The target is sex-regulated protein janus-B from Drosophila melanogaster.

Target sequence: MKMFKSLRLLPHIVSPFQKCYSTDLISLVGVPRVKITKGQNRYLLVNIHTHGFTKYGRVIVRGADVDNHLAVFDSILEELEPEGICAKILGGGRILNEAENKKIKIYGTSRTFGGADHTRTRNILQAWTTYKDFKITVKQ

Starting minibinder sequence: MSAEEMIRQMIEALIEQIIALILIAATSGEESERNIERFWYYAYDFLRIRLQLRKYIRENPEARKYEKIVDILEEIFAILFRLFKRLSQ

Co-folded model of the target and the binder:
């Protein structure tokens, strides 16, 4: 009760239920499966969904050259909240994208969110048009 | 509302999410699917409020003295998140 009053005093913060239960299904299809940068990335593997229903979401890869995995999730929130899309974090790690050599290395964990299934990340990257010809390796 | 009072309310909201996450983790040994949904409800809310608080601090130089408190809450959140992932396997 009082927490919702505090949230209403911050006009950029709406009820969590309203943010997670958008009915705009078309937006989910338009979200790119892969966004990473050249060089060193901290990355998150994320399941995105609408209606608060996580069972039928899409798994996406998001990486950036940032100081921590919280900052990676911050950019995901900024991308997805205007579209009414919610995200469930599956885990994180690191991606070294040596684009000039057509090599990607996936490794490590997120101190905040724990480890991701890097094999799943590899499969997603390998299917992405930009990286289909890259040598993509996973370090255990 | 003053900047200091605004920040106090946002920090209080973060602490309330942390308490909820602790309670779910303490009782999560039995019912996994419902507890996963409840955990994600409060974890998502924590992350959203935390982002807004960080933005507010960045835009208000007088509020930068509260950065340590947010750092601590983020560390507590990280511990709870990793614990919950382990318990839900």
């Amino acid at each position: 009760m009082k927490m919702f009053k505090s949230l209403r005093l911050l006009p950029h913060i709406v009820s969590p239920f309203q943010k997670c239960y958008s009915t705009d299904l078309i937006s989910l299809v338009g979200v790119p499966r892969v966004k990473i940068t050249k060089g060193q990335n901290r990355y998150l593997l994320v399941n995105i969904h609408t209606h608060g229903f996580t069972k039928y979401g899409r798994v996406i890869v998001r990486g950036a050259d940032v100081d921590n995995h919280l900052a990676v999730f911050d950019s995901i929130l900024e991308e997805l909240e205007p579209e009414g899309i919610c995200a469930k974090i599956l885990g994180g790690g690191r991606i070294l994208n040596e684009a000039e050599n057509k090599k990607i290395k996936i490794y490590g964990t997120s101190r905040t969110f724990g480890g991701a299934d890097h094999t799943r990340t590899r499969n997603i990257l390998q299917a992405w048009t930009t990286y289909k010809d890259f040598k993509i390796t996973v370090k255990q | 509302m003053s900047a200091e009072e605004m920040i106090r309310q946002m920090i209080e909201a973060l602490i309330e999410q942390i308490i909820a996450l602790i309670l779910i983790a303490a009782t999560s040994g039995e019912e996994s699917e419902r507890n996963i949904e409840r955990f994600w409800y409060y974890a998502y809310d924590f992350l959203r409020i935390r982002l807004q608080l960080r933005k507010y601090i960045r835009e208000n130089p007088e509020a930068r003295k509260y950065e340590k408190i947010v750092d601590i809450l983020e560390e507590i959140f990280a511990i709870l998140f990793r614990l919950f992932k382990r318990l839900s396997q």

All structures and outcomes described here are computed predictions, untested by experiment.

## Trial 1

The edits Tyr44Asp+Leu51Arg+Ala78Asn alter binder helices 2 and 3. Tyr44 rests against target Phe73 and Leu77, Leu51 against target Asp74 and Leu77, and Ala78 against target Thr112. Incorporating them is predicted to reduce affinity sharply. No reliable bound arrangement emerges. Placing charges beside a largely nonpolar patch may be responsible, although no edit is isolated.

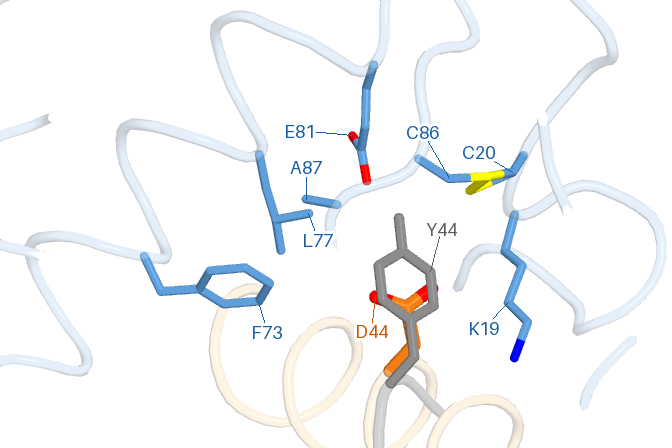
Tyr44Asp, with the old side chain in gray, the new in orange, and target residues including Phe73 and Leu77 in blue. Only one of the repeated predictions is pictured each time, with dashes for its possible hydrogen bonds; the text counts only contacts that most of the models share.

## Trial 2

Lys85Met replaces a helix 3 lysine that hydrogen-bonds to the target backbone at Leu90, Phe113 and Gly115. The likely effect is that binding gets neither stronger nor weaker, and the parent sequence stands. Methionine only grazes target Ile89, Leu90, Gly91 and Phe113. New binder contacts with target Phe4 and Lys5 may offset the lost bonds.

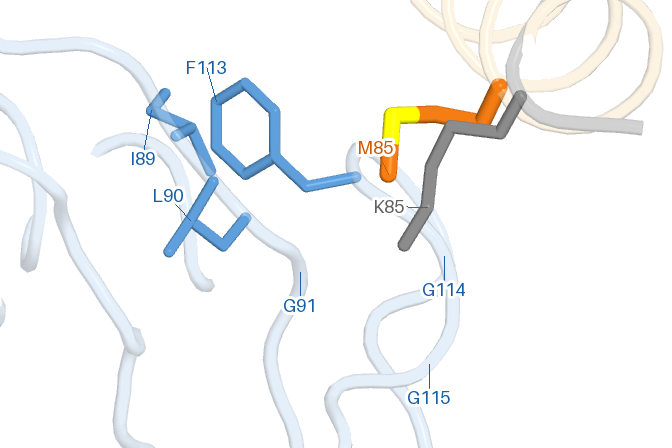
Lys85Met with target Leu90, Phe113 and Gly115.

## Trial 3

Gln52Leu alters a helix 2 residue that brushes target His12 and Ile13. Relative to the parent sequence, the variant is predicted to bind worse. Leucine only skims target Ile13, and the binder shifts away from target Val14, Pro16 and Phe17, which may explain the decline.

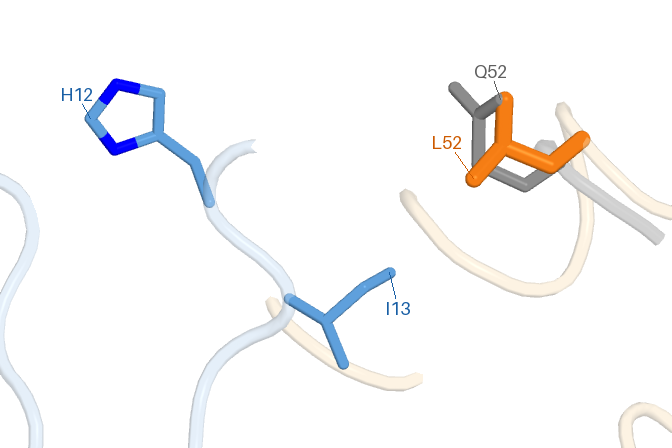
Gln52Leu beside target His12 and Ile13.

## Trial 4

Asp71Glu lengthens an acidic helix 3 side chain with no persistent target contact. For predicted binding, the edit is slightly beneficial, and it enters the parent sequence. Glutamate also stays clear of the target, so the contacts do not explain the gain.

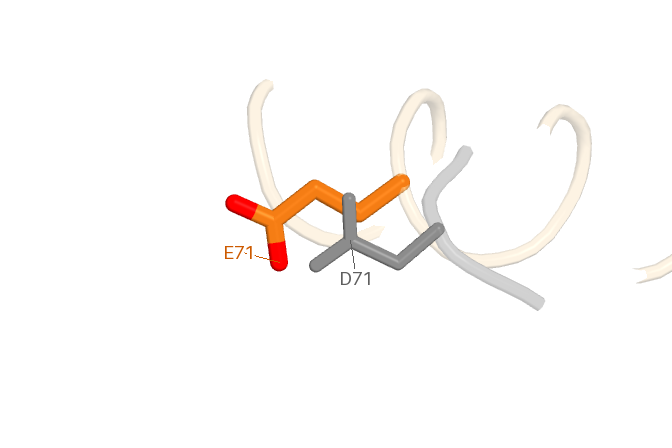
Asp71Glu, with no target residue near enough to draw.

## Trial 5

Gln9Trp+Glu37Val+Tyr44Ile spans helices 1 and 2. Gln9 touches target Leu10, Glu37 grazes target Thr54, and Tyr44 meets target Phe73, Leu77 and Cys86 while hydrogen-bonding to Glu81. Incorporating these edits is expected to reduce affinity greatly. In a shifted pose, Trp9 reaches the target's N-terminus, Val37 has no lasting partner, and Ile44 retains only target Phe73. Loss of the broad tyrosine ring is a plausible cause, though the other edits may contribute.

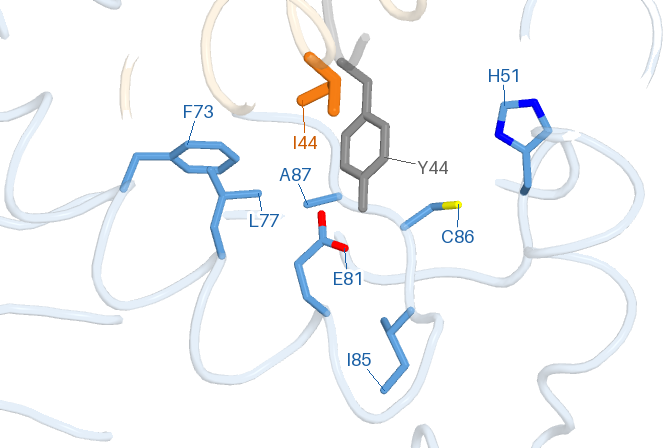
Tyr44Ile with target Phe73, Leu77, Glu81 and Cys86.

## Trial 6

Glu74Phe replaces a helix 3 glutamate lying against target Leu70. Predicted binding gets neither stronger nor weaker, and the edit is not kept. The ring touches target Leu70 and Thr112, but the binder moves and loses contacts with target Val14 and Pro16, perhaps cancelling any gain.

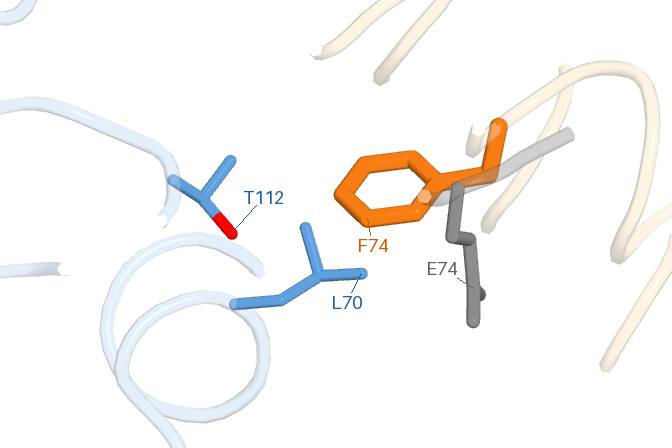
Glu74Phe beside target Leu70 and Thr112.

## Trial 7

Lys85Met returns, now alongside Glu71, again replacing the lysine bonded to the target backbone at Leu90, Phe113 and Gly115. Relative to the parent sequence, the variant is expected to bind worse. Methionine cannot donate those hydrogen bonds and makes only glancing contacts, while binder Asp45 leaves target Pro16. Given trial 2, the cost seems to depend on how the rest of the interface settles.

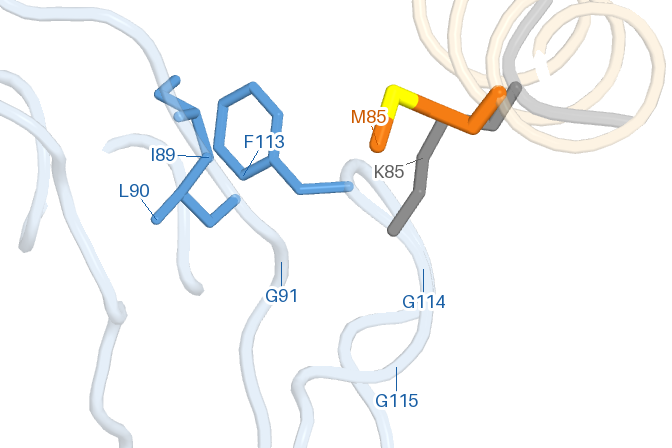
Lys85Met with target Ile89, Leu90, Phe113 and Gly115.

## Trial 8

Glu16Val+Leu47Ile+Leu51Tyr alters helices 1 and 2. Glu16 touches target Met3, Leu47 target Phe73 and Phe113, and Leu51 target Asp74 and Leu77. For modelled binding, the combination is very harmful. Val16 disengages, Ile47 keeps its partners, and Tyr51 adds a hydrogen bond to target Glu78. However, the binder shifts, breaking the salt bridge from its Lys55 to that glutamate and the bond from its Tyr44 to target Glu81. The bulkier Tyr51 or the β-branched residues may disturb the fit.

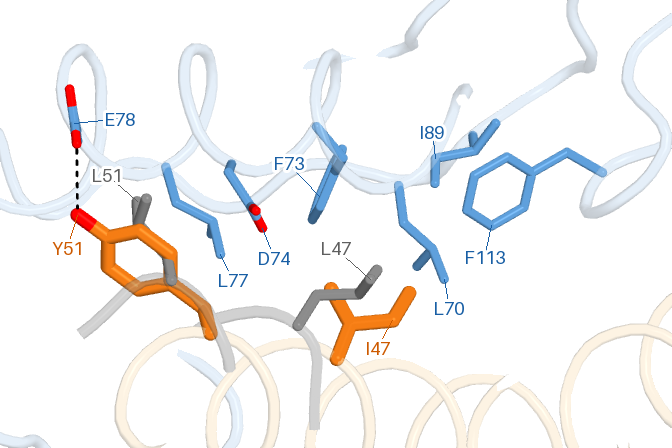
Leu47Ile+Leu51Tyr with target Phe73, Asp74, Leu77, Glu78 and Phe113.

## Trial 9

Arg48Leu removes a helix 2 arginine that engages target Glu81 through a salt bridge, bonds to the Val14 backbone and touches Pro16 and Leu77. Incorporating it is predicted to leave affinity about the same, and the parent sequence stands. Leucine still meets target Leu77 and Glu81. Relief of repulsion from nearby target Lys19 may balance the lost polar interactions.

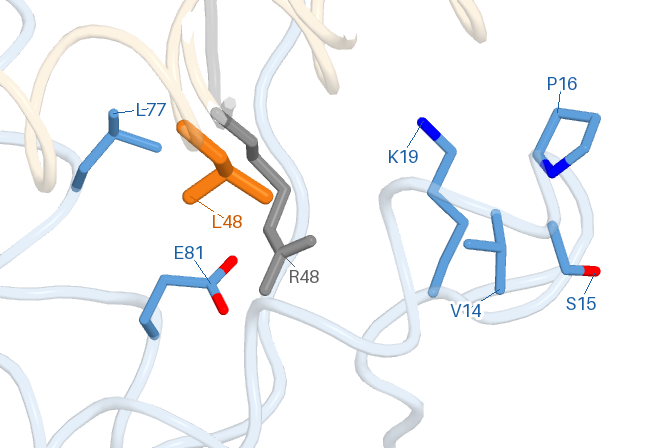
Arg48Leu with target Val14, Lys19, Leu77 and Glu81.

## Trial 10

Glu16Leu changes the helix 1 residue next to target Met3. The likely effect is that binding gets neither stronger nor weaker, so the edit is dropped. Leucine finds target Leu10 and Ile13 as the binder repositions, while binder Arg48 releases target Val14 and Leu77. One set of contacts appears to be traded for another.

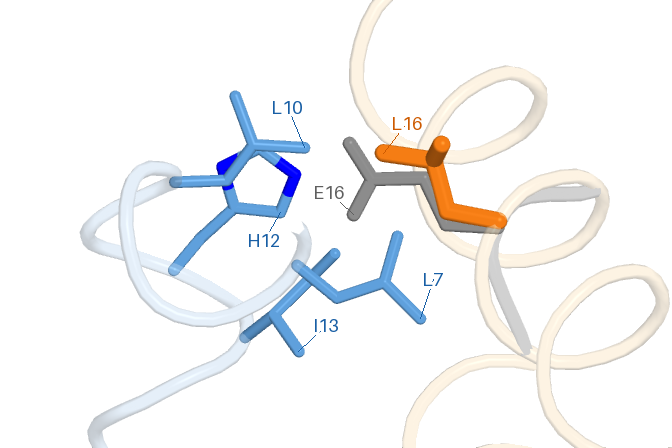
Glu16Leu near target Leu10 and Ile13, with the old binder superimposed on the new pose.

## Trial 11

Glu16Met+Arg50Thr+Leu51Asn alters helices 1 and 2. Glu16 touches target Met3, Arg50 lies on target Leu70 and forms a salt bridge with Asp74, and Leu51 meets target Asp74 and Leu77. Relative to the parent sequence, the variant is predicted to bind far worse. Met16 adds target Phe4, but Thr50 holds no lasting contact and Asn51 keeps only target Asp74. Losing the salt bridge and nonpolar contacts together probably outweighs the addition.

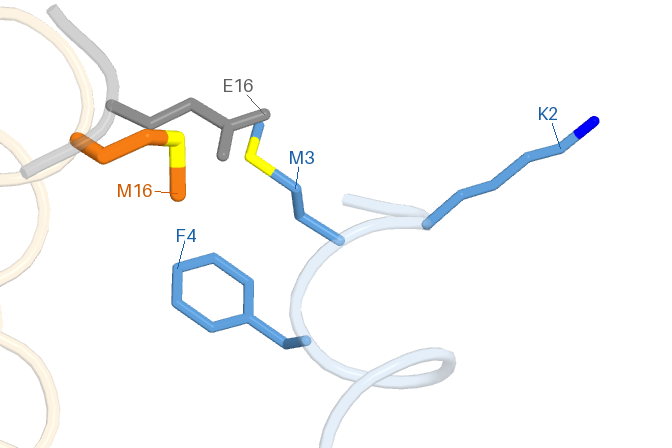
Glu16Met with target Lys2, Met3 and Phe4.

## Trial 12

Ala43Ser+Leu51His+Lys85Met spans helices 2 and 3. Ala43 has no regular partner, Leu51 sits against target Asp74 and Leu77, and Lys85 bonds to the target backbone. For predicted binding, the combination is beneficial, and all three edits join the parent sequence. In a shifted pose, His51 hydrogen-bonds to target Asp74 and Glu78 while retaining Leu77. Ser43 stays unengaged, and Met85 only brushes the target. Histidine plausibly suits this site by offering polar nitrogens to the acids and a flat face to the leucine, but its contribution is not isolated.

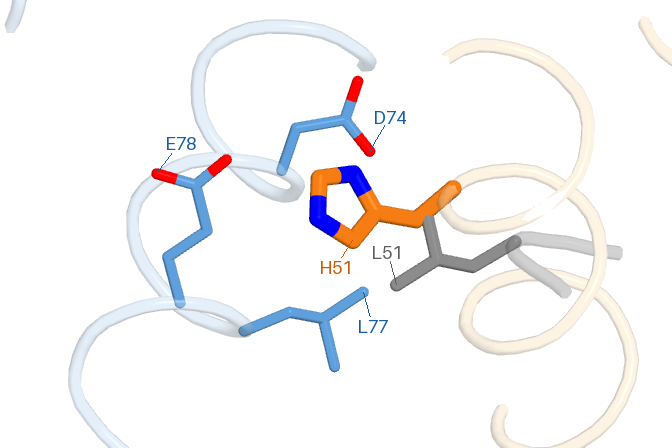
Leu51His with target Asp74, Leu77 and Glu78.

## Trial 13

Arg38Asp+Tyr44Asn+His51Asn lies wholly in helix 2. Arg38 has no stable contact, Tyr44 covers target Cys20, Phe73, Leu77 and Cys86, and His51 bridges target Asp74 and Glu78. Incorporating these edits is predicted to reduce affinity. Asp38 gains a hydrogen bond to target His12, and Asn44 one to the backbone of target Ala87, but the ring's contacts vanish and Asn51 misses target Glu78. The new bonds apparently fail to repay these losses.

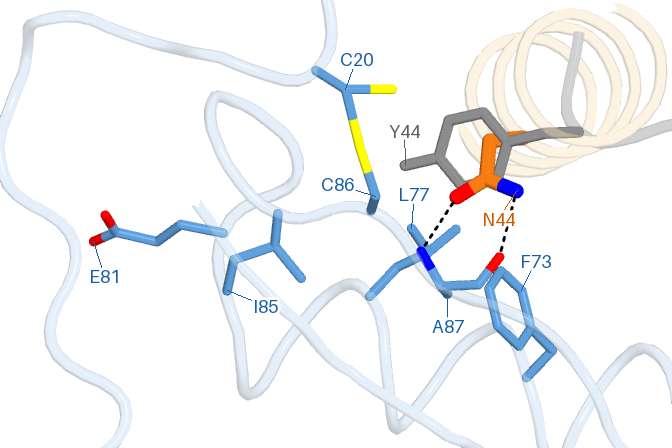
Tyr44Asn with target Phe73, Leu77, Cys86 and Ala87.

## Trial 14

Trp40His places a smaller ring where helix 2 meets target Lys88 and Ile89. The expected effect is that binding gets stronger, and the edit is carried forward. His40 touches only target Lys88, while binder Tyr44 gains target Ala87 and binder Arg48 regains target Leu77. Reduced bulk may let the helix sit more snugly.

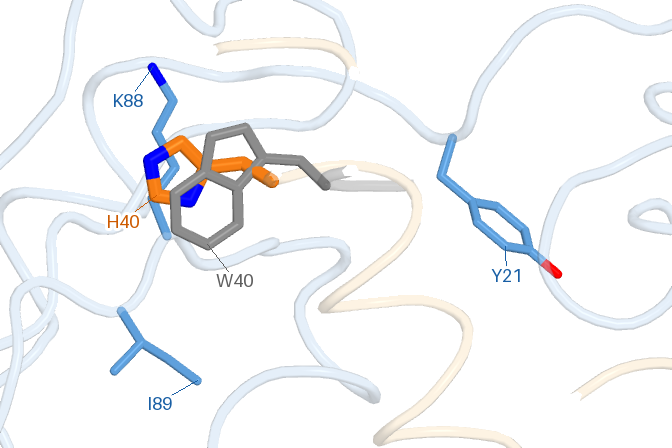
Trp40His beside target Tyr21, Lys88 and Ile89.

## Trial 15

Gln9Glu adds a charge at a helix 1 position that now lacks a consistent target partner. Relative to the parent sequence, the variant is predicted to bind about the same, and it is not retained. Glu9 forms a salt bridge and a backbone hydrogen bond with target Arg8, which may only repay the cost of drawing these groups out of water.

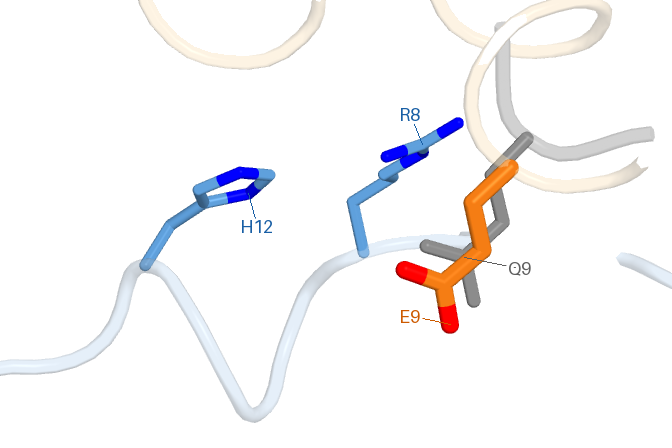
Gln9Glu near target Arg8 and His12.

## Trial 16

Phe81Tyr adds a hydroxyl to a helix 3 ring resting against target Ile89 and Phe113. For computed binding, the edit is inconsequential, and the parent sequence stands. Tyrosine keeps target Phe113 and exchanges its packing against Ile89 for a hydrogen bond to that residue's backbone, seemingly an even trade.

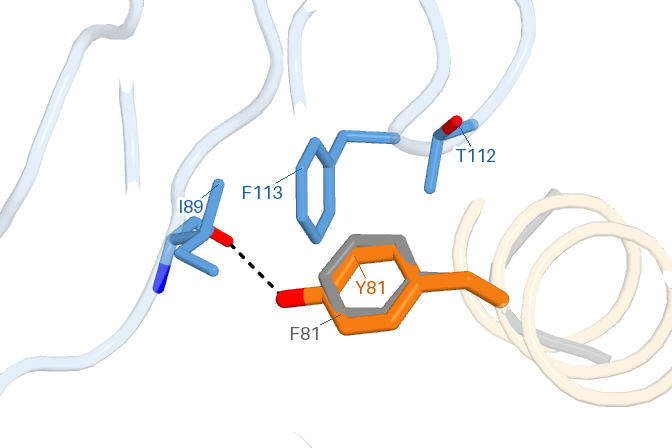
Phe81Tyr with target Ile89, Thr112 and Phe113.

## The final design and the target's preferences

The best design carries Trp40His+Ala43Ser+Leu51His+Asp71Glu+Lys85Met and is predicted to bind far better than the starting sequence, with a confidently modelled interface.

Final sequence: MSAEEMIRQMIEALIEQIIALILIAATSGEESERNIERFHYYSYDFLRIRHQLRKYIRENPEARKYEKIVEILEEIFAILFRLFMRLSQ

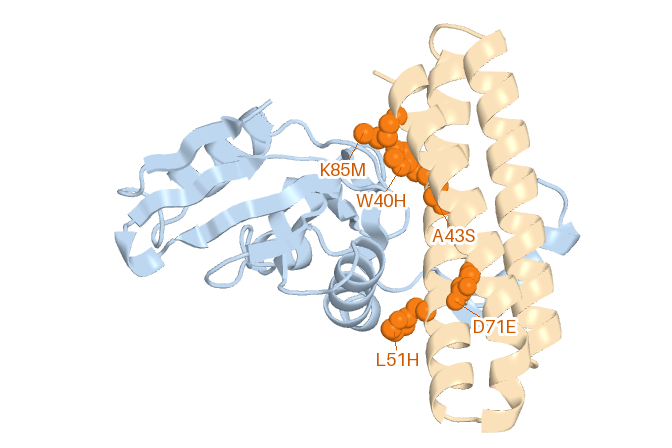
The final complex, with the target in pale blue, the binder in pale orange, and side chains that differ from the start as orange spheres.

The predictions favor an interface carried by binder helices 2 and 3. At its center, nonpolar and aromatic side chains (binder Tyr44, Leu47, Phe77 and Phe81) cover target Phe73, Leu77, Ile89 and Phe113. Around them, binder Glu37, Arg50 and Glu75 form salt bridges with target Lys88, Asp74 and Arg111, respectively. Histidine is favored over tryptophan at binder position 40. It also appears to suit position 51, where it reaches both target Asp74 and Glu78, although that evidence comes from combined edits.

The predictions argue against smaller side chains at binder position 44 and removal of Arg50, again only in combined edits, and against leucine at position 52. Methionine at position 85 is tolerated in some backgrounds but brings no predicted gain alone. Extra contacts between helix 1 and the target's N-terminal segment yield no modelled improvement, so preserving the fit of helix 2 appears to matter more than extending the interface.